The starting design was an antibody Fv set against a largely helical surface of a bacterial hemoglobin-like protein.

Target sequence: MQTLYDQLGGEQKVRELADAFYDVMDTNERAKTIRALHPKNLDASREKFFMFLSGWLGGPPLYVNHFGHPRLRARHLPFPIGEKERDEWMLCMREAMNRVGLNDLVKAQLEGAFFRTADFMRNQG

Starting Fv: VH: EVKLVESGGGLVKPGGSLKLSCAASGFTFSDYYMSWIRQTPEKRLEWVATILSDPSITYYPDSVKGRFTISKDNARNTLYLQMSSLRSGDTALYYCTRSRYYTSPLDVWGQGTTVTVSS VL: DVLMTQTPLSLPVSLGDQASISCRSSQSLRYYNGNNKLEWYLQKPGQSPKLLIYKGSNRFSGVPDRFSGSGSGTDFTLKISRVEAEDLGVYYCFQSLSYRYTFGSGTKLEIK

Here is the predicted structure of the unmutated complex.
Amino acid sequence: MQTLYDQLGGEQKVRELADAFYDVMDTNERAKTIRALHPKNLDASREKFFMFLSGWLGGPPLYVNHFGHPRLRARHLPFPIGEKERDEWMLCMREAMNRVGLNDLVKAQLEGAFFRTADFMRNQG
Amino acid sequence: EVKLVESGGGLVKPGGSLKLSCAASGFTFSDYYMSWIRQTPEKRLEWVATILSDPSITYYPDSVKGRFTISKDNARNTLYLQMSSLRSGDTALYYCTRSRYYTSPLDVWGQGTTVTVSS
Amino acid sequence: DVLMTQTPLSLPVSLGDQASISCRSSQSLRYYNGNNKLEWYLQKPGQSPKLLIYKGSNRFSGVPDRFSGSGSGTDFTLKISRVEAEDLGVYYCFQSLSYRYTFGSGTKLEIK
């Protein structure tokens, strides 16, 4: 059975995606609102996001095995997450998918899923 | 001066346990990824365990998963490797190493501590 | 896992010779940002491994310019332009592309 994890290119590509996502967030002026909600050092964020994406895409359930259920909405409640933050998140993810060289079909499949996940985190307005 | 010093090696029988320590100095220990790398009698280098700057995040190869536990004490600047269910194949010189990220070079190595598993 | 194939396993030289060591990986070590996740280490007799080259071609601090790294993707080469006695020992290539670190089997540089 071929998962999205396998289609992306397994561990390497999922890790590249997670790293590129935070590289964009750390450097792109259009993402500075959501960047401000993150710690100065992004190392733990990069690793946790890689672990989450691995299981989410059908690869090894690294996040669940280390931390249990992600509880994404509950974990984001302390932070102001509105439409601006969602859109900045999606900006980072779209650019990350481009930087790691995902083909257009894979990008299309993931964009909707990523948007629904990011939109689910909203707790403002 | 950045320095890593391993200790706790010794002779142990198959099935036994041993805890290795690595004392770190000269850098902000809590900011670094730490790894154990072992060198076999055949001089092959094998990765054994990694712990991230966030100590709740650890990685192991299948060959030691479930038998070895990496941990660290940031207050004491010390890395540990708890080994159990030891086998003859675990005989090696065990090095403590550091890196800024997992994708960064292992830029500092200790001198190693020898573990011998023999009946 | 990423397989690292290193050749030769033993490299006898005379002092002053040029030496060349090859490392091949079972998959590309090129990261999305263009960096090659390949390092070279030297382990001198009785010592721990020491970093020589990172990202395939960059000399680490304090490493003499007679050491050079080249290659990209799956094929990498370490060259020593004029071998000195202090260069003798075992050379290892290493990949950090995967969190499951792997090393080459080593190349022993020794006097003929």
């Amino acid at each position: 059975m071929q998962t999205l994890y396998d289609q992306l290119g397994g561990e390497q590509k999922v890790r590249e995606l997670a790293d590129a996502f935070y590289d964009v967030m750390d450097t792109n002026e259009r993402a500075k609102t959501i960047r401000a909600l993150h710690p100065k050092n992004l190392d733990a964020s990069r690793e946790k996001f890689f672990m989450f994406l691995s299981g989410w895409l059908g690869g090894p359930p690294l996040y669940v095995n280390h931390f249990g259920h992600p509880r994404l909405r509950a974990r984001h409640l302390p932070f102001p997450i509105g439409e601006k933050e969602r859109d900045e998140w999606m900006l980072c993810m779209r650019e990350a998918m481009n930087r790691v060289g995902l083909n257009d079909l894979v990008k299309a499949q993931l964009e909707g899923a990523f948007f629904r996940t990011a939109d689910f985190m909203r707790n403002q307005g | 001066e950045v320095k890593l010093v391993e200790s706790g090696g010794g002779l142990v029988k198959p099935g036994g346990s041993l805890k290795l320590s690595c004392a770190a100095s000269g850098f902000t220990f809590s900011d670094y990824y730490m790894s154990w790398i072992r060198q076999t009698p055949e001089k092959r280098l094998e990765w054994v365990a990694t712990i991230l700057s966030d100590p709740s995040i650890t990685y192991y190869p299948d060959s030691v998963k479930g038998r070895f536990t990496i941990s660290k004490d940031n207050a004491r600047n010390t890395l540990y490797l708890q080994m159990s269910s030891l086998r003859s194949g675990d005989t090696a010189l065990y090095y403590c190493t550091r890196s800024r990220y997992y994708t960064s070079p292992l830029d500092v190595w200790g001198q190693g501590t020898t573990v011998t598993v023999s009946s | 896992d990423v397989l690292m194939t290193q050749t030769p396993l033993s490299l006898p030289v005379s002092l002053g010779d040029q030496a060349s060591i090859s490392c091949r990986s079972s998959q590309s070590l090129r990261y999305y940002n263009g960096n090659n996740k390949l390092e070279w280490y030297l382990q001198k007799p009785g010592q721990s491994p020491k970093l020589l080259i990172y990202k395939g071609s960059n000399r680490f601090s304090g490493v003499p310019d007679r050491f050079s790294g080249s290659g990209s993707g799956t094929d990498f080469t370490l060259k020593i332009s004029r071998v000195e006695a202090e260069d003798l020992g075992v050379y290892y290539c290493f990949q950090s592309l995967s969190y499951r670190y792997t090393f080459g089997s080593g190349t022993k540089l020794e006097i003929k």

All structures were computer models, and every binding effect was predicted from them rather than measured. Numbering is sequential along each chain. H: and L: mark the heavy and light chains, and unprefixed residues belong to the target.

In CDR-H2, H:Asp54 formed a salt bridge with Lys48, H:Ile57 lay against Glu47, Lys48, Met51 and Phe67, and H:Tyr59 hydrogen-bonded to Arg15 and Glu47. In CDR-H3, H:Tyr101 rested on Asp43 and H:Tyr102 hydrogen-bonded to Arg15. CDR-L1 covered Glu16 and its neighbors, while CDR-L3 reached Glu11 and Gln12. Each candidate was built on and compared with the template, the best design so far.

The first candidate, L:Y31S with L:Y32H, probably impaired binding severely. In CDR-L1, L:Tyr31 had rested on Glu16 and hydrogen-bonded to Asp19, while L:Tyr32 had covered Glu16, Ala20, Arg99 and Val100 and hydrogen-bonded to Asp23. The candidate could not be placed reliably, perhaps because the smaller side chains could not both cover this helix and reach its carboxylates.

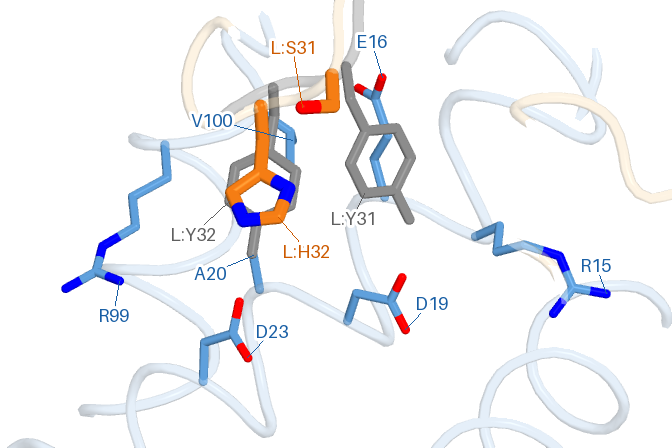
L:Y31S and L:Y32H laid onto the template's pose near Glu16, Asp19 and Asp23, with old side chains gray, new ones orange and target residues blue. These views use one predicted model apiece and draw its polar contacts as dashes; the discussion ignores those that don't recur across predictions.

If tested, H:S53H with L:R30W should come out behind the template. Both original residues had only grazed the target. H:His53 now leaned on Asp43 and L:Trp30 made a backbone hydrogen bond to Gln12, but H:Tyr59 lost its bond to Arg15. Added contact at these peripheral positions apparently did not pay.

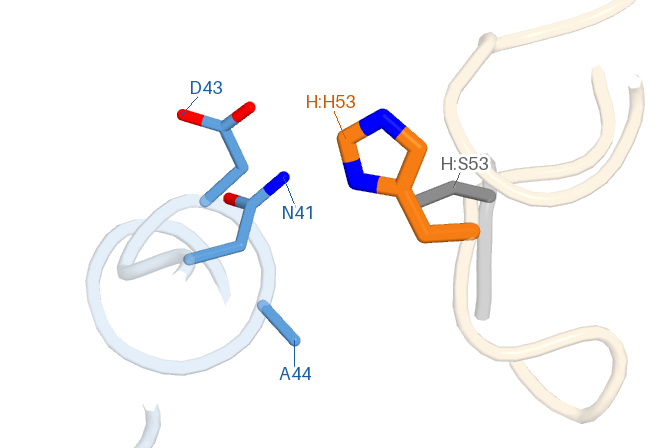
H:S53H beside Asn41, Asp43 and Ala44.

With H:I57Y and L:Y31R, predicted affinity fell far below the template's, and no dependable pose emerged. Tyrosine may have been too bulky for the isoleucine's place by Met51 and Phe67. Arginine, though complementary in charge to Glu16 and Asp19, lacked the ring that had lain there.

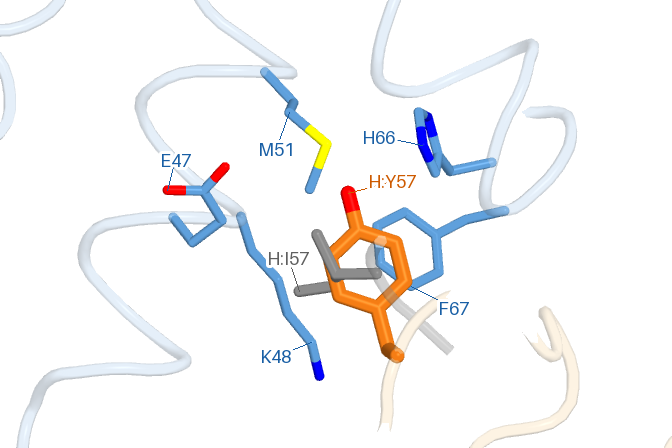
H:I57Y among Glu47, Lys48, Met51 and Phe67.

Making H:S56P and H:I57L sent predicted binding sharply down, again without a settled pose. H:Ser56 had only brushed His66 and Phe67, but proline restricts the backbone and could have reshaped CDR-H2. Leucine kept the hydrophobicity of H:Ile57 while altering its branching, so either change could have spoiled the fit.

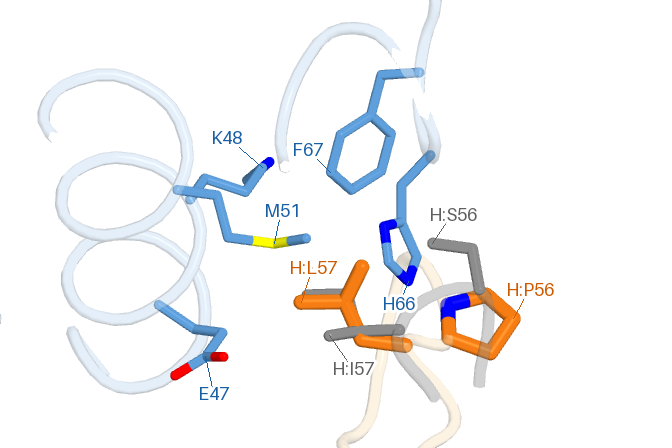
H:S56P and H:I57L near Met51, His66 and Phe67.

For H:Y33F with H:Y102F, the computed call was neutral. Position 33, in CDR-H1, went from grazing Asp43 and Glu47 to no steady contact. H:Phe102 lay against Arg15 and Glu47 without the old hydrogen bond, and H:Tyr59 also lost its bond to Arg15. The two deleted hydroxyls seemed dispensable.

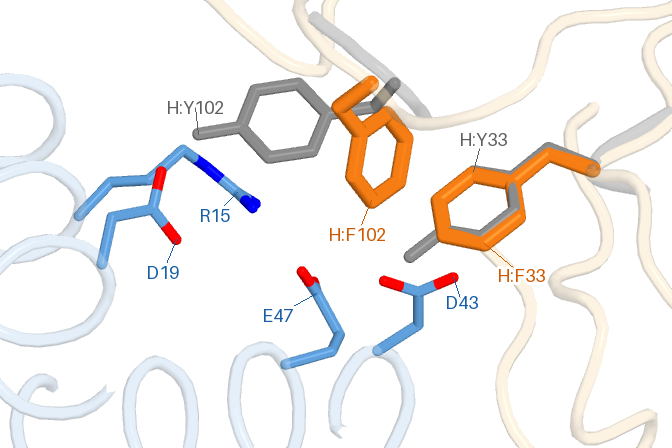
H:Y33F and H:Y102F near Arg15, Asp43 and Glu47.

H:S56N with L:Y32H probably weakened binding greatly. No reliable pose was found, so new contacts could not be read. Histidine may again have failed to span the surface from Ala20 to Val100, although asparagine beside His66 and Phe67 could have contributed.

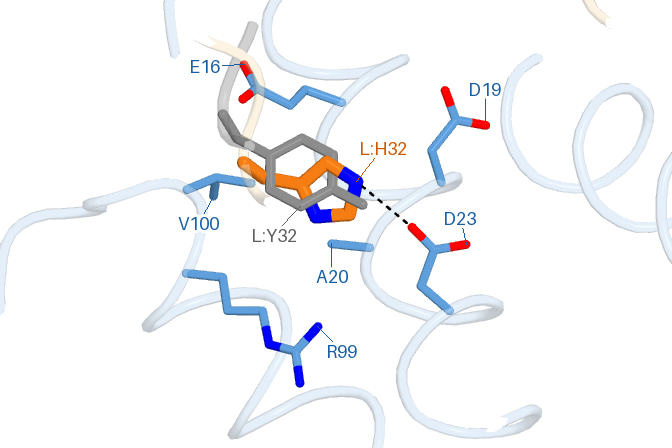
L:Y32H near Ala20, Asp23, Arg99 and Val100.

In a test, H:D54T with L:Y31M should finish far behind the template. Threonine removed the charge paired with Lys48, and methionine lacked the hydroxyl that had reached Asp19. The modelled placement was uncertain, and the two losses could not be separated.

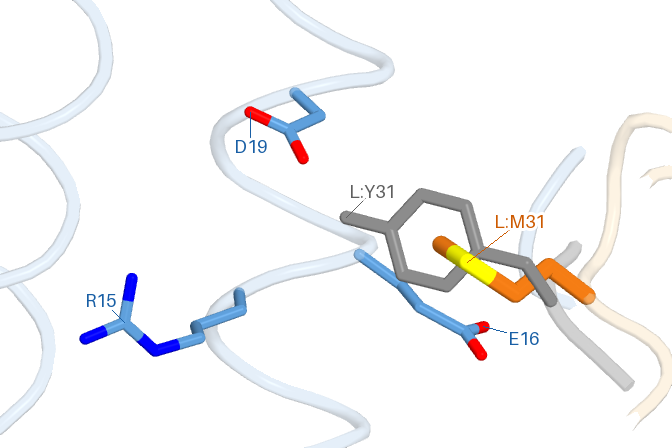
L:Y31M beside Arg15, Glu16 and Asp19.

With H:Y101K and H:Y102L, predicted affinity improved, and this candidate became the template. Where tyrosine had merely rested on Asp43, H:Lys101 formed a salt bridge. H:Leu102 gave up the hydrogen bond to Arg15 and only skimmed Arg15 and Glu47. Elsewhere, H:Tyr59 gained contact with Met51 but lost its Arg15 bond, and H:Ile57 left Phe67. The new charge pair was the likeliest benefit, though it was not isolated.

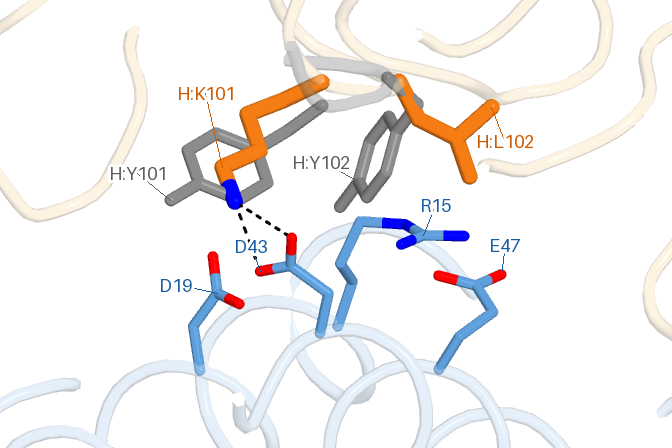
H:Y101K and H:Y102L near Arg15, Asp43 and Glu47.

When H:S56D and H:K101Y were made, modelled binding dropped steeply. H:Asp56, like the serine, hardly met His66 and Phe67. The restored tyrosine traded the Asp43 salt bridge for simple contact. H:Arg100 picked up a bridge to Asp43, which evidently did not rescue the candidate.

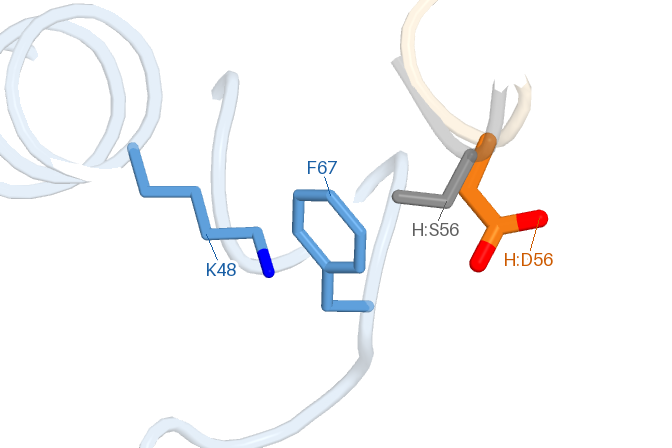
H:S56D near Lys48 and Phe67.

H:R100K with L:S28P was predicted to be neutral. H:Arg100 had only grazed Asp43, and the lysine made no steady contact, while proline brushed Gln12 much as serine had. Both positions seemed to contribute little in this template, which was kept.

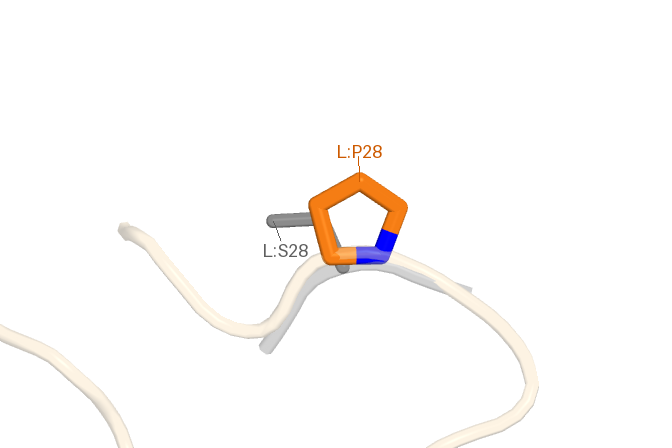
Close-up of L:S28P, with no target residue near enough to draw.

H:S53A with H:D54G probably impaired binding. Neither new residue held the target, so a light touch on Asp43, contact with Ala44 and the Lys48 salt bridge all disappeared. H:Pro55 settled against Ala44 and Lys48, and H:Ile57 regained Phe67, but this packing apparently could not replace the charge pair.

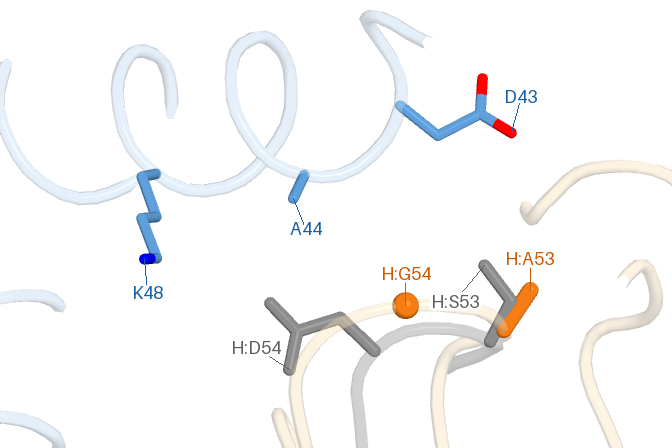
H:S53A and H:D54G near Asp43, Ala44 and Lys48.

If tested, H:I57L with H:K101Y should trail the template by a wide margin. Leucine touched Ala44, Glu47, Met51 and Phe67, where isoleucine had lain on Glu47 and Lys48. Despite that broader contact, the Asp43 salt bridge was gone. Both candidates restoring H:Tyr101 fared poorly, suggesting that the lysine mattered, although each carried a second change.

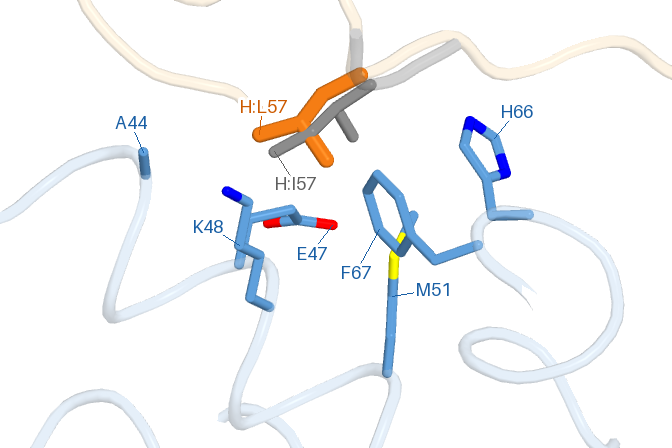
H:I57L among Ala44, Glu47, Met51 and Phe67.

With H:Y33R and H:L102R, predicted affinity rose greatly, and the candidate became the template. Both positions had previously only skimmed the target. H:Arg33 now formed a salt bridge with Asp43, while H:Arg102 formed one with Asp19 and made a backbone hydrogen bond to Asp43. Pairing with two carboxylates apparently outweighed placing H:Arg102 near the positive Arg15. Among other shifts, H:Asp31 gained a backbone hydrogen bond to Asn41, and H:Ser56 took over the one to His66 from H:Thr58.

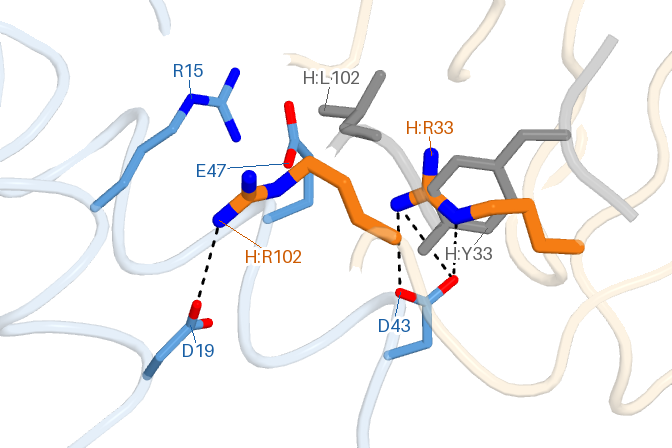
H:Y33R and H:L102R near Arg15, Asp19, Asp43 and Glu47.

Making L:Y31G and L:Y99D lowered predicted binding. Glycine abandoned the tyrosine's contacts with Glu16 and Asp19. In CDR-L3, L:Asp99 turned a faint contact with Arg15 into a salt bridge but sat near the negative Glu47, which may have offset the gain. H:Ser56 also lost a hydrogen bond to His66.

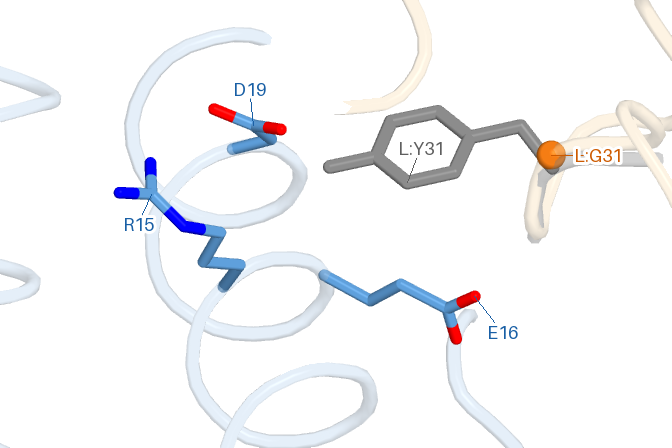
L:Y31G beside Arg15, Glu16 and Asp19.

For H:D31Y with L:Y31D, the computed verdict was unfavorable. H:Tyr31 kept the backbone hydrogen bond to Asn41, whereas L:Asp31 made no steady contact, plausibly being too short and repelled by Glu16 and Asp19. H:Leu52 gained contact with Ala44, and H:Ser56 again lost a bond to His66.

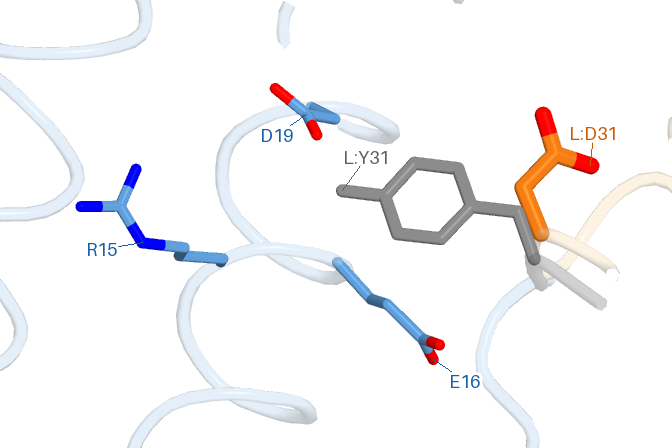
L:Y31D beside Arg15, Glu16 and Asp19.

H:D54N with H:Y59V probably impaired binding heavily. Asparagine, similar to aspartate but uncharged, lost the Lys48 salt bridge and only brushed Ala44 and Lys48. Valine kept neither the tyrosine's packing on Glu47 nor its hydrogen bond there. H:Ile57 also left Glu47 and H:Ser56 lost a bond to His66, so CDR-H2 seemed to loosen broadly despite new packing by H:Leu52 and L:Tyr99.

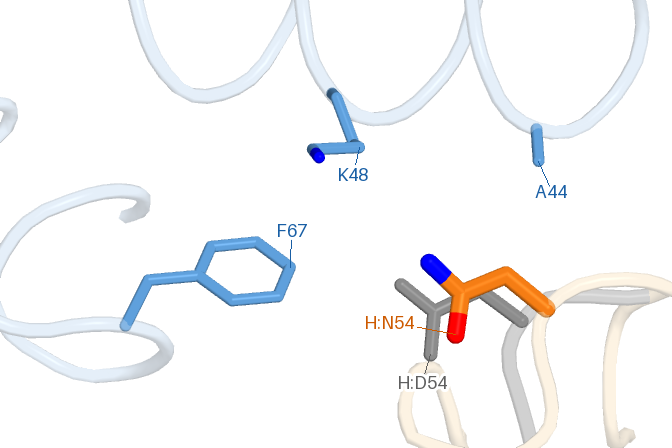
H:D54N near Ala44, Lys48 and Phe67.

The best design overall carried H:Y33R, H:Y101K and H:Y102R, the last reached by way of leucine. It had a confidently modelled interface and was predicted to bind far better than the start.

Final Fv: VH: EVKLVESGGGLVKPGGSLKLSCAASGFTFSDYRMSWIRQTPEKRLEWVATILSDPSITYYPDSVKGRFTISKDNARNTLYLQMSSLRSGDTALYYCTRSRKRTSPLDVWGQGTTVTVSS VL: DVLMTQTPLSLPVSLGDQASISCRSSQSLRYYNGNNKLEWYLQKPGQSPKLLIYKGSNRFSGVPDRFSGSGSGTDFTLKISRVEAEDLGVYYCFQSLSYRYTFGSGTKLEIK

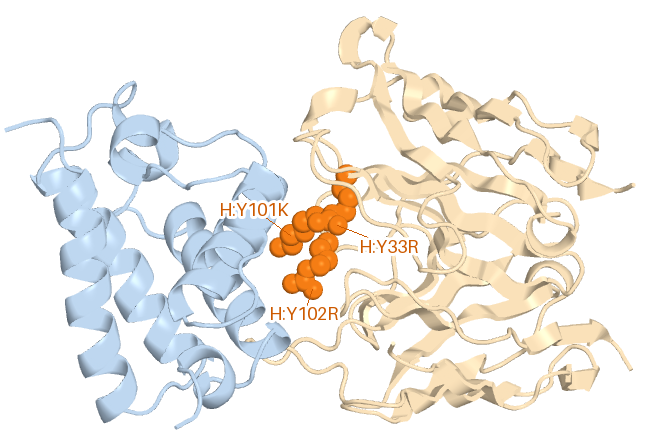
The final complex, with the target pale blue, the binder pale orange and side chains differing from the start as orange spheres.

Against this target, the predictions favored long, positive side chains facing the exposed aspartates: H:Arg33 at Asp43 and H:Arg102 at Asp19. Lysine was also preferred to tyrosine at H:101, although in the final model it rested on Asp43 without a salt bridge and lay near the like-charged Arg46. In CDR-H2, they favored a carboxylate at H:54 for Lys48, a small serine at H:56 by His66, isoleucine at H:57 against Glu47, Lys48 and Phe67, and tyrosine at H:59 for Glu47. In CDR-L1, they favored tyrosines at L:31 and L:32, whose rings covered the helix around Glu16 while hydrogen-bonding to Asp19 and Asp23.

Since changes always came in pairs, these single-position preferences remained inferences. The predictions argued against neutralizing H:Asp54, reshaping H:Ile57, adding bulk at the rim, or replacing either CDR-L1 tyrosine, even with a positive residue at L:31. New charges did best where they reached a partner while those existing contacts stayed in place.